Substitutions in a minibinder against a Neisseriaceae Ig-like protein

A tyrosine at the very end of the target chain offers a binder both an aromatic ring and backbone groups for hydrogen bonding. The target is an Ig-like domain-containing protein from Neisseriaceae, and the starting design was a helical, 89-residue minibinder.

Target sequence: MKKALFLALCGLFAAAAHAGCTESGQQCVHYKNGNVAGEGACSVKKCQTPTGSSLSWKQKNGPAVSVETDAKSGKTLVNKKPGGQVKNGNAASMGLTCYAADANKNEQFCATSY

Starting binder: NNEEEEEEEKRKTFNKIIYYVLKIIRLKKQIKNTIKSGKSKKKKRKILKKLIKELIKAIIELIIQVEKLLEIDGELPENVIKALKSIFQ

Here is the predicted structure of the unmutated complex.
Amino acid sequence: MKKALFLALCGLFAAAAHAGCTESGQQCVHYKNGNVAGEGACSVKKCQTPTGSSLSWKQKNGPAVSVETDAKSGKTLVNKKPGGQVKNGNAASMGLTCYAADANKNEQFCATSY
Amino acid sequence: NNEEEEEEEKRKTFNKIIYYVLKIIRLKKQIKNTIKSGKSKKKKRKILKKLIKELIKAIIELIIQVEKLLEIDGELPENVIKALKSIFQ
Repeated sequence: MKKALFLALCGLFAAAAHAGCTESGQQCVHYKNGNVAGEGACSVKKCQTPTGSSLSWKQKNGPAVSVETDAKSGKTLVNKKPGGQVKNGNAASMGLTCYAADANKNEQFCATSY
Repeated sequence: NNEEEEEEEKRKTFNKIIYYVLKIIRLKKQIKNTIKSGKSKKKKRKILKKLIKELIKAIIELIIQVEKLLEIDGELPENVIKALKSIFQ
């Protein structure tokens, strides 16, 4: 019987299994114009592939957020718009990492990574 | 499994501390904004009574979580100390 077909099929599934994601319960906060607009629990999903990485969550009492970074260019999208990690001194002192679109840094999306 | 459960409880407690710190910061701002608003004195008193009650509950819950973290670890991590300090800024 054809053992080569069985091995080829296993090879395809093994390649798909290298994409890695983790999901963890964290604390999130949404800032508007430097003020806490909402705080809440969030489930943060972190994925890493050879082509890029992603970080996403849905905040209780707040928005859904996606952060995607392309491995080749290093460019980051925040909610599908050019953006990246931003500095927020109050949030940083509490161990929160914050992201914003370049076009609107007054709206920031932050999460713990504990 | 017991070490993993203890670490998960520590993580949940830490996250609750951050939640209540952020909530206290938000409530302080809402109280300040209510005092400075153009609302009538009667409306301001009604809103402030509700906000102050919520603030007191959040402070009590924060104290409970800080005590719980101390029971697990015996000390407070630096970022917890910084978070607590941020309430006064």

The binder's first helix lay across the target's strands, reaching from target Tyr114 to Glu39 and Val36, while its third helix met target Ser93 and Met94. All structures and binding changes here came from a model's assessment of each variant, and none was measured.

1. The binder was altered by N15L, and its predicted grip tightened. In the first helix, Asn15 had hydrogen-bonded to the backbone of target Gly25 and touched Gln26 and Gln27. Leucine gave up that bond and lay against target Gln26 and Tyr114, suggesting that nonpolar contact with the ring was worth more. This became the current lead.

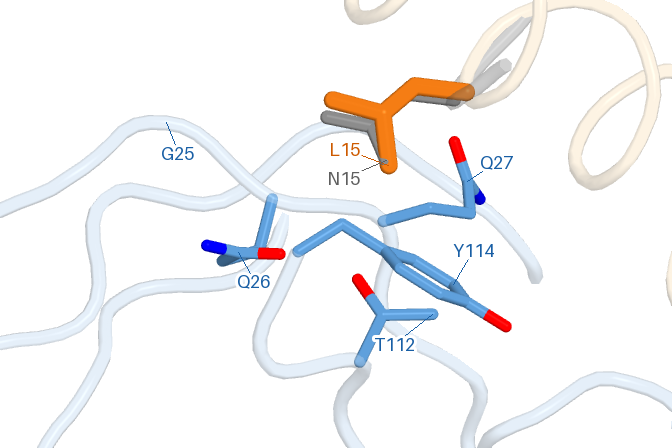
N15L near target Gly25, Gln26, Gln27 and Tyr114, with the old side chain gray, the new one orange and target residues blue. Only one of the repeated predictions is pictured each time, with dashes for its possible hydrogen bonds; a bond that most other predictions lack is treated as absent in the text.

2. Relative to the current lead, K23D/A83S was predicted to bind far worse, and the model could not place it reliably. Binder Lys23 had rested against target Glu39, and Ala83 against target Met94. Aspartate may have repelled the glutamate, though the more polar serine could also have contributed.

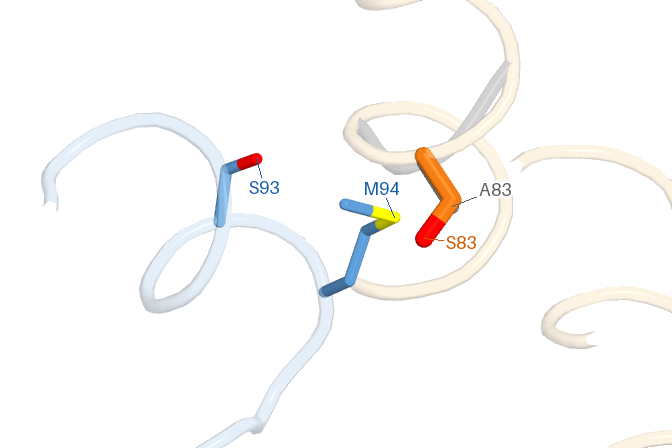
A83S beside target Ser93 and Met94, overlaid on the earlier pose.

3. For L22N, the model expected binding to fall steeply and found no convincing pose. Leu22 had sat mid-interface among target Val29, Glu39, Met94 and Leu96. In this background, a small amide apparently could not make up for the lost hydrophobic contact.

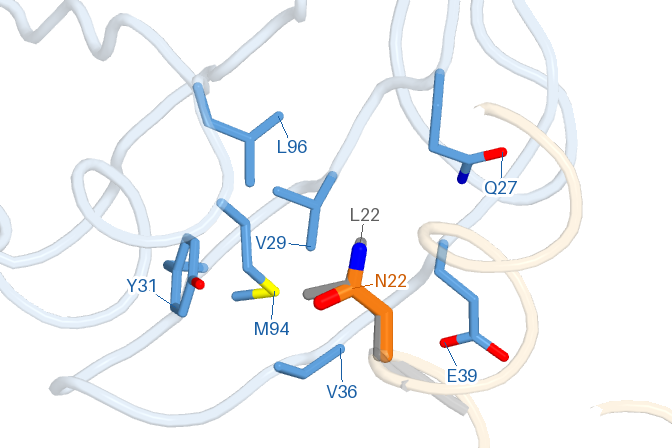
L22N among target Val29, Tyr31, Met94 and Leu96, overlaid on the earlier pose.

4. F14M/R26Y left the design a much weaker predicted binder, with no dependable pose. Binder Phe14 had leaned on target Tyr114, while Arg26 had touched target Val36 and formed a salt bridge with Glu39. Losing either the aromatic ring or the charge pair could have been responsible.

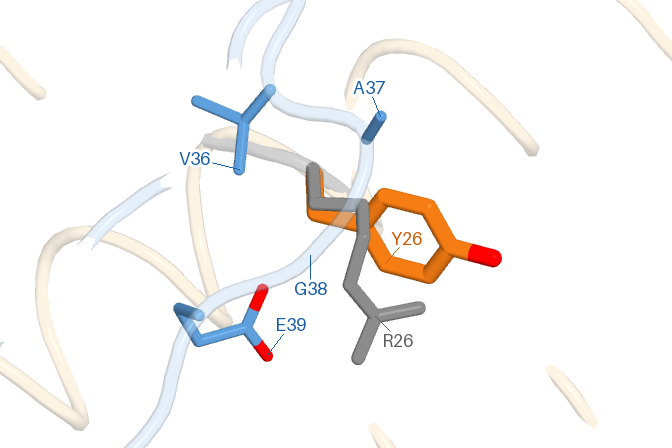
R26Y near target Val36 and Glu39, overlaid on the earlier pose.

5. Carrying I18V/L22Q, the binder formed a far weaker modelled interaction than the current lead, and its placement was uncertain. Ile18 had contacted target Gln27 and Met94, the latter shared with binder Leu22. Shortening one side chain and making the other polar plausibly left that methionine poorly covered.

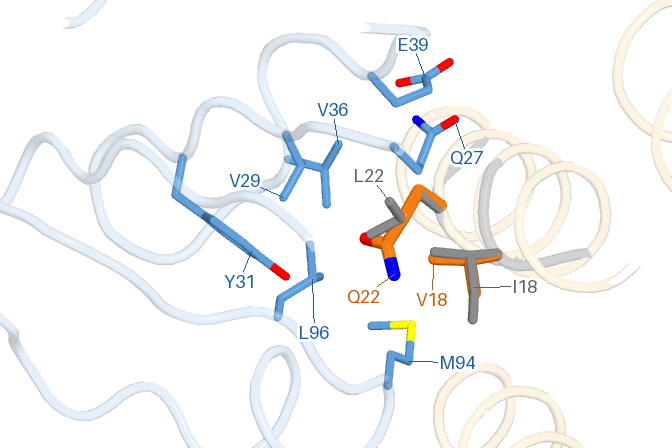
L22Q and I18V near target Gln27, Val29 and Met94, overlaid on the earlier pose.

6. With R11S/R26H/A83N/Q89T, the predicted grip loosened greatly and the binder took a different pose. Arg11 had touched target Tyr114 and hydrogen-bonded to the backbones of Gly25 and Tyr114, but serine made no lasting contact, nor did binder Asn83 or Thr89. His26 left target Glu39 for Asn90 and Met94, hydrogen-bonding to Ser93. Removing both arginines may have freed the helix to shift.

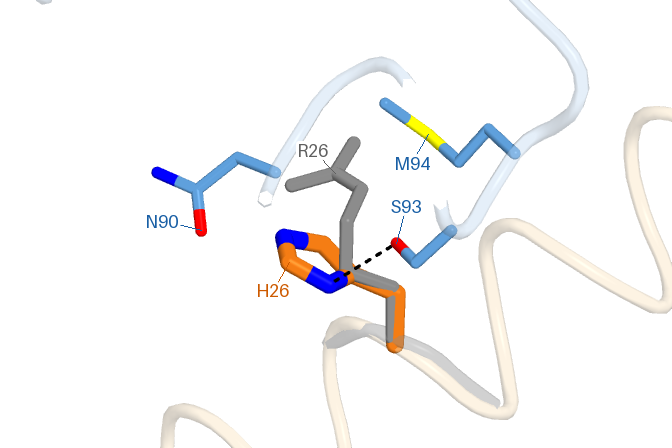
R26H near target Asn90, Ser93 and Met94, with the old binder overlaid on the new pose.

7. Against the current lead, N1W/R11N was predicted to bind worse. Binder position 1 stayed clear of the target either way, which points to position 11, where asparagine seemed too short to reach target Gly25 and Tyr114. Binder Leu15 gained contact with target Thr112, while Leu22 lost target Leu96.

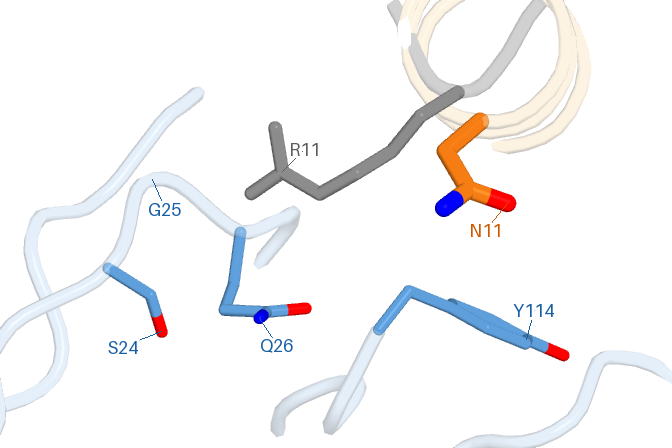
R11N near target Gly25, Gln26 and Tyr114.

8. For L15M/V21I/N79K/F88Y, binding was expected to drop sharply, and no trustworthy pose emerged. Binder Leu15 had met target Gln26 and Tyr114, and Val21 had met target Met94. In the third helix, Asn79 had only grazed the target and Phe88 had no regular contact. These contacts did not reveal which substitution was costly.

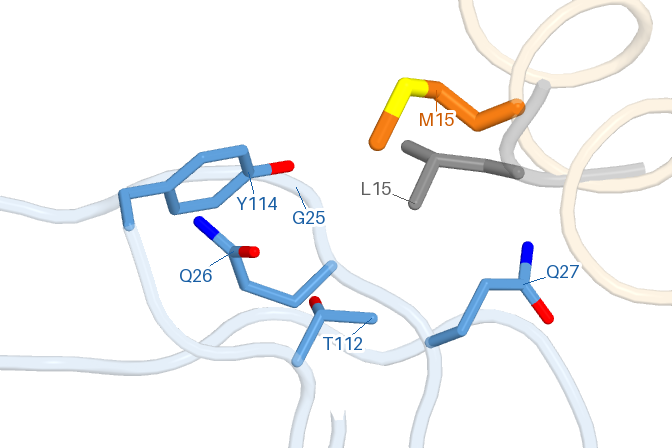
L15M near target Gln26, Gln27 and Tyr114.

9. L15N/Y19H made the design a far poorer binder in the prediction, without a settled pose. Restoring Asn15 undid the earlier gain, but the starting design had docked with that residue, so suspicion also fell on histidine. Its smaller ring may not have covered target Gln27, Glu39 and Gly40 as binder Tyr19 had.

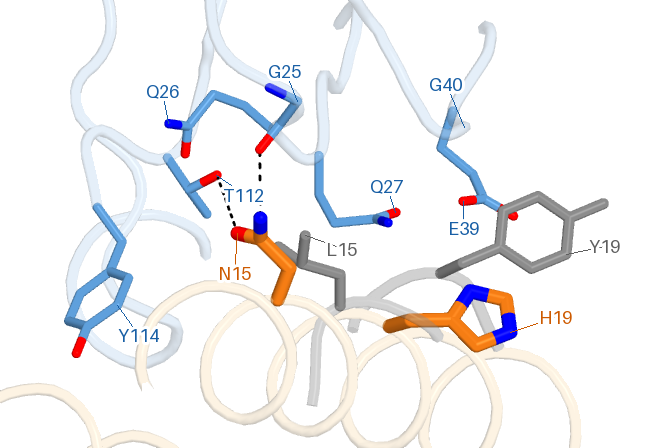
L15N and Y19H near target Gln26, Gln27, Glu39, Gly40 and Tyr114.

10. Bearing F14M/K23P/I25V/R26P, the binder had a much weaker computed interaction and no credible placement. Phe14 had met target Tyr114, Ile25 had brushed target Val36, and Lys23 and Arg26 had flanked target Glu39. The prolines removed both positive charges and likely disrupted the first helix, since proline lacks the backbone NH that a helix uses.

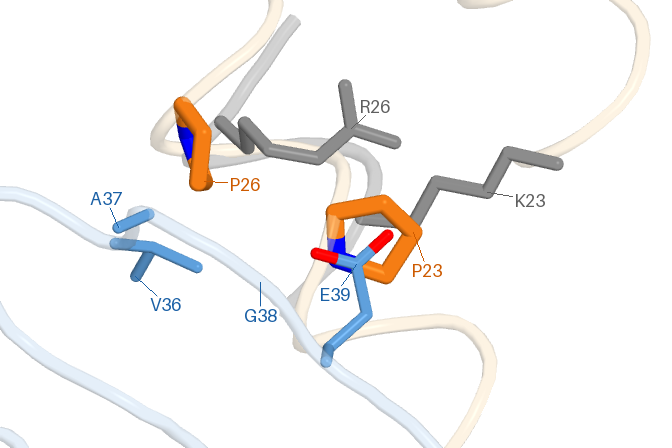
R26P and K23P near target Val36 and Glu39, overlaid on the earlier pose.

11. The binder was changed by K29N/S86V, and its modelled hold tightened. Asn29 touched target Asn35, as lysine had. In the third helix, Ser86 had only skimmed target Ser93 and Met94, whereas valine settled against Asn90. That added packing seems the likelier cause, although neither substitution was tested alone. Both were carried forward in the new lead.

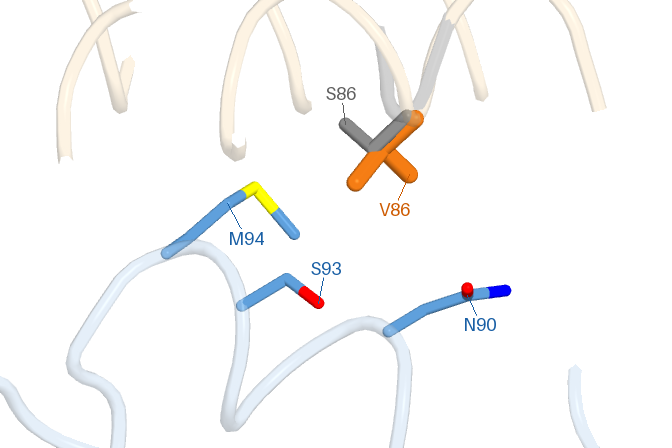
S86V beside target Asn90, Ser93 and Met94.

12. Compared with the current lead, L15F was expected to bind far worse. Phenylalanine kept target Gln26 and Tyr114 and exchanged Thr112 for Gln27, but binder Arg11 lost its backbone hydrogen bonds and its contact with target Tyr114. The bulkier ring apparently crowded the arginine out.

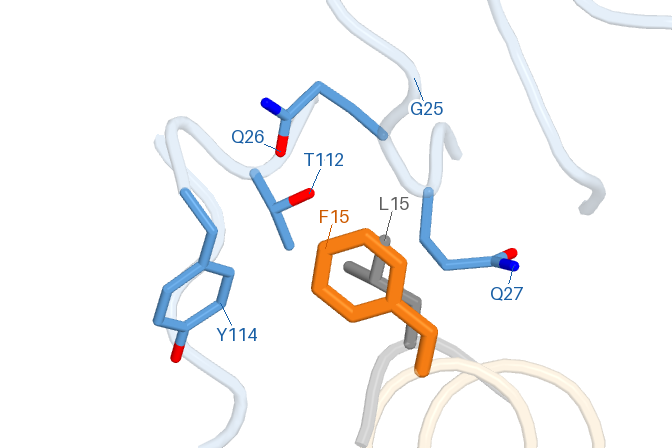
L15F among target Gly25, Gln26, Gln27, Thr112 and Tyr114.

13. For L22N/L70I/I87L/Q89N, the model expected binding to rise. Binder Asn22 kept target Val29, Glu39 and Met94, traded Leu96 for Val36, and hydrogen-bonded to Tyr31. Binder Asn89 hydrogen-bonded to target Asn90, which glutamine had hardly reached, and Leu15 gained target Gln27. Positions 70 and 87 made no lasting target contact. L22N alone had fared badly in an earlier lead, so its value apparently depended on the surrounding sequence, perhaps on better support from the third helix. All four substitutions entered the current lead.

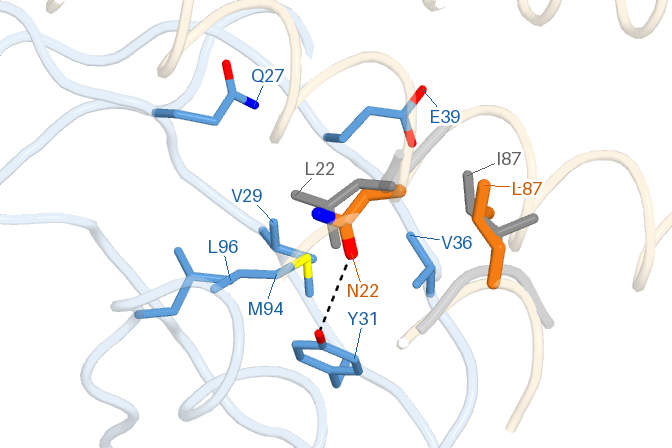
L22N and I87L with target Val29, Tyr31, Val36, Glu39 and Met94.

14. F14I/L15S/Y19F/N89Q left the design a much weaker predicted binder. Ile14 and Ser15 still touched target Tyr114, and the serine hydrogen-bonded to target Gln27. However, binder Phe19 lost target Gln27, Gln89 lost the bond to target Asn90, and Val86 lost target Met94. Binder Arg11 also gave up its backbone bonds, so the new polar contact came with losses at both ends of the interface.

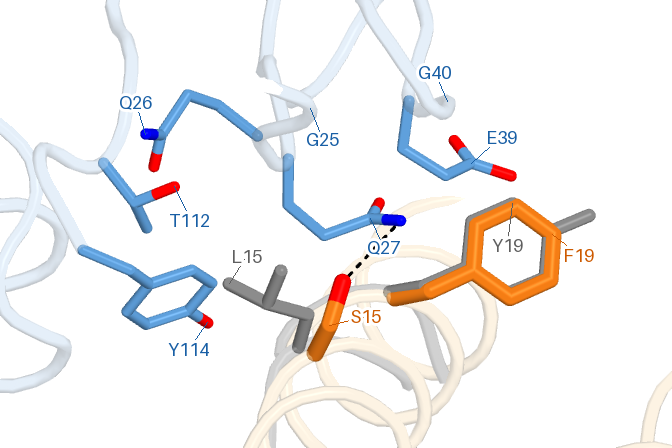
L15S and Y19F near target Gln26, Gln27, Glu39, Gly40 and Tyr114.

15. Carrying R11L/K23D/I25M/A83G, the binder was predicted to interact far more weakly than the current lead, with no reliable pose. Leucine could not supply Arg11's hydrogen bonds, and aspartate put a like charge near target Glu39. Ile25 had touched target Val36, while Ala83 had been peripheral, though glycine may have destabilized its helix. Any of these could have contributed.

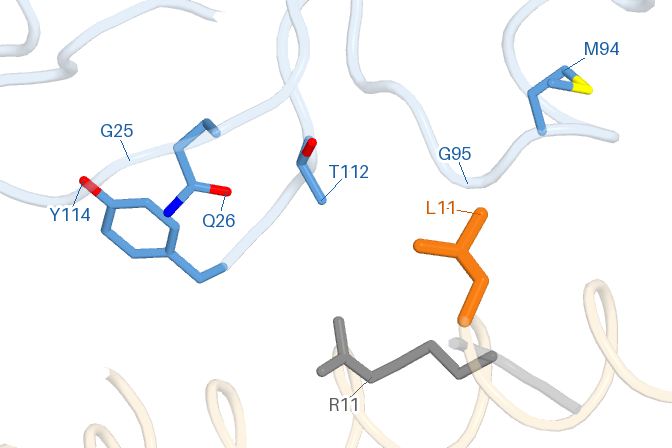
R11L near target Gly25, Gln26 and Tyr114.

16. With R11L/F14V/R26L/V86I, the predicted grip loosened greatly and the pose was unresolved. The leucines could neither hydrogen-bond to the target backbone nor pair with target Glu39. Valine offered target Tyr114 less surface than Phe14 had, and isoleucine added bulk where Val86 had met target Asn90 and Met94. The individual costs could not be separated.

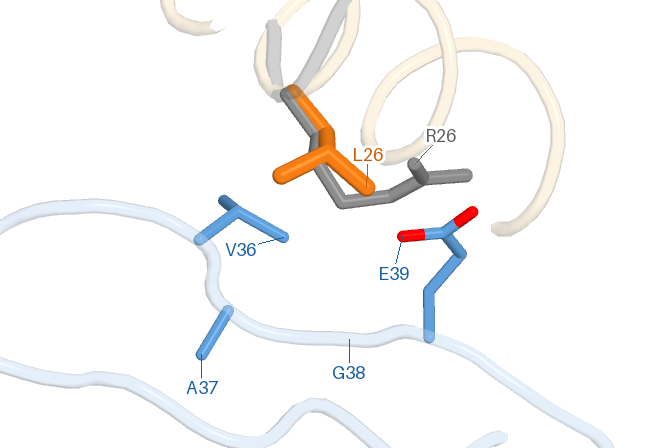
R26L near target Val36 and Glu39, overlaid on the earlier pose.

The best overall was design 13, which carried N15L/L22N/K29N/L70I/S86V/I87L/Q89N. It had a confidently modelled interface and was predicted to bind far better than the start.

Final binder: NNEEEEEEEKRKTFLKIIYYVNKIIRLKNQIKNTIKSGKSKKKKRKILKKLIKELIKAIIELIIQVEKLIEIDGELPENVIKALKVLFN

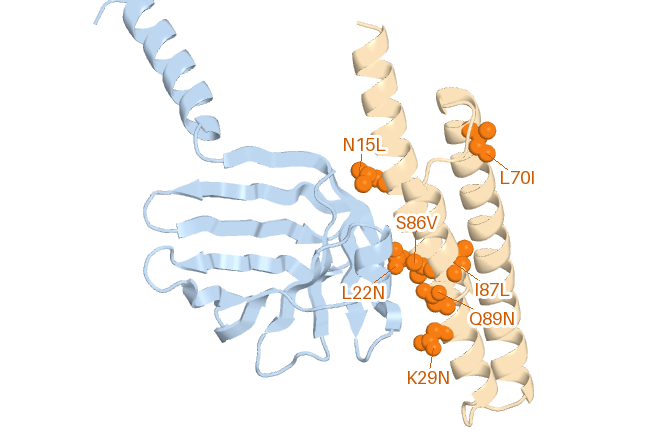
The final complex, with the target pale blue, the binder pale orange and side chains that differ from the start as orange spheres.

Around target Tyr114, the predictions favor a long hydrogen-bond donor at binder position 11 (arginine), an aromatic at 14 and a medium-sized hydrophobe at 15, where leucine beat both asparagine and phenylalanine. Around target Glu39, they favor binder Tyr19 with positive Lys23 and Arg26, although the evidence for these and for Phe14 came from combined substitutions.

Target Met94 appears to suit nonpolar cover from binder Ile18, Val21 and Val86, with binder Ile25 covering target Val36. Asparagines at binder positions 22 and 89 can hydrogen-bond to target Tyr31 and Asn90, but Asn22 was favored only in the final combination, so leucine is the safer choice otherwise. The predictions argue against shortening or crowding Arg11, placing acids near target Glu39, and putting proline in the first helix.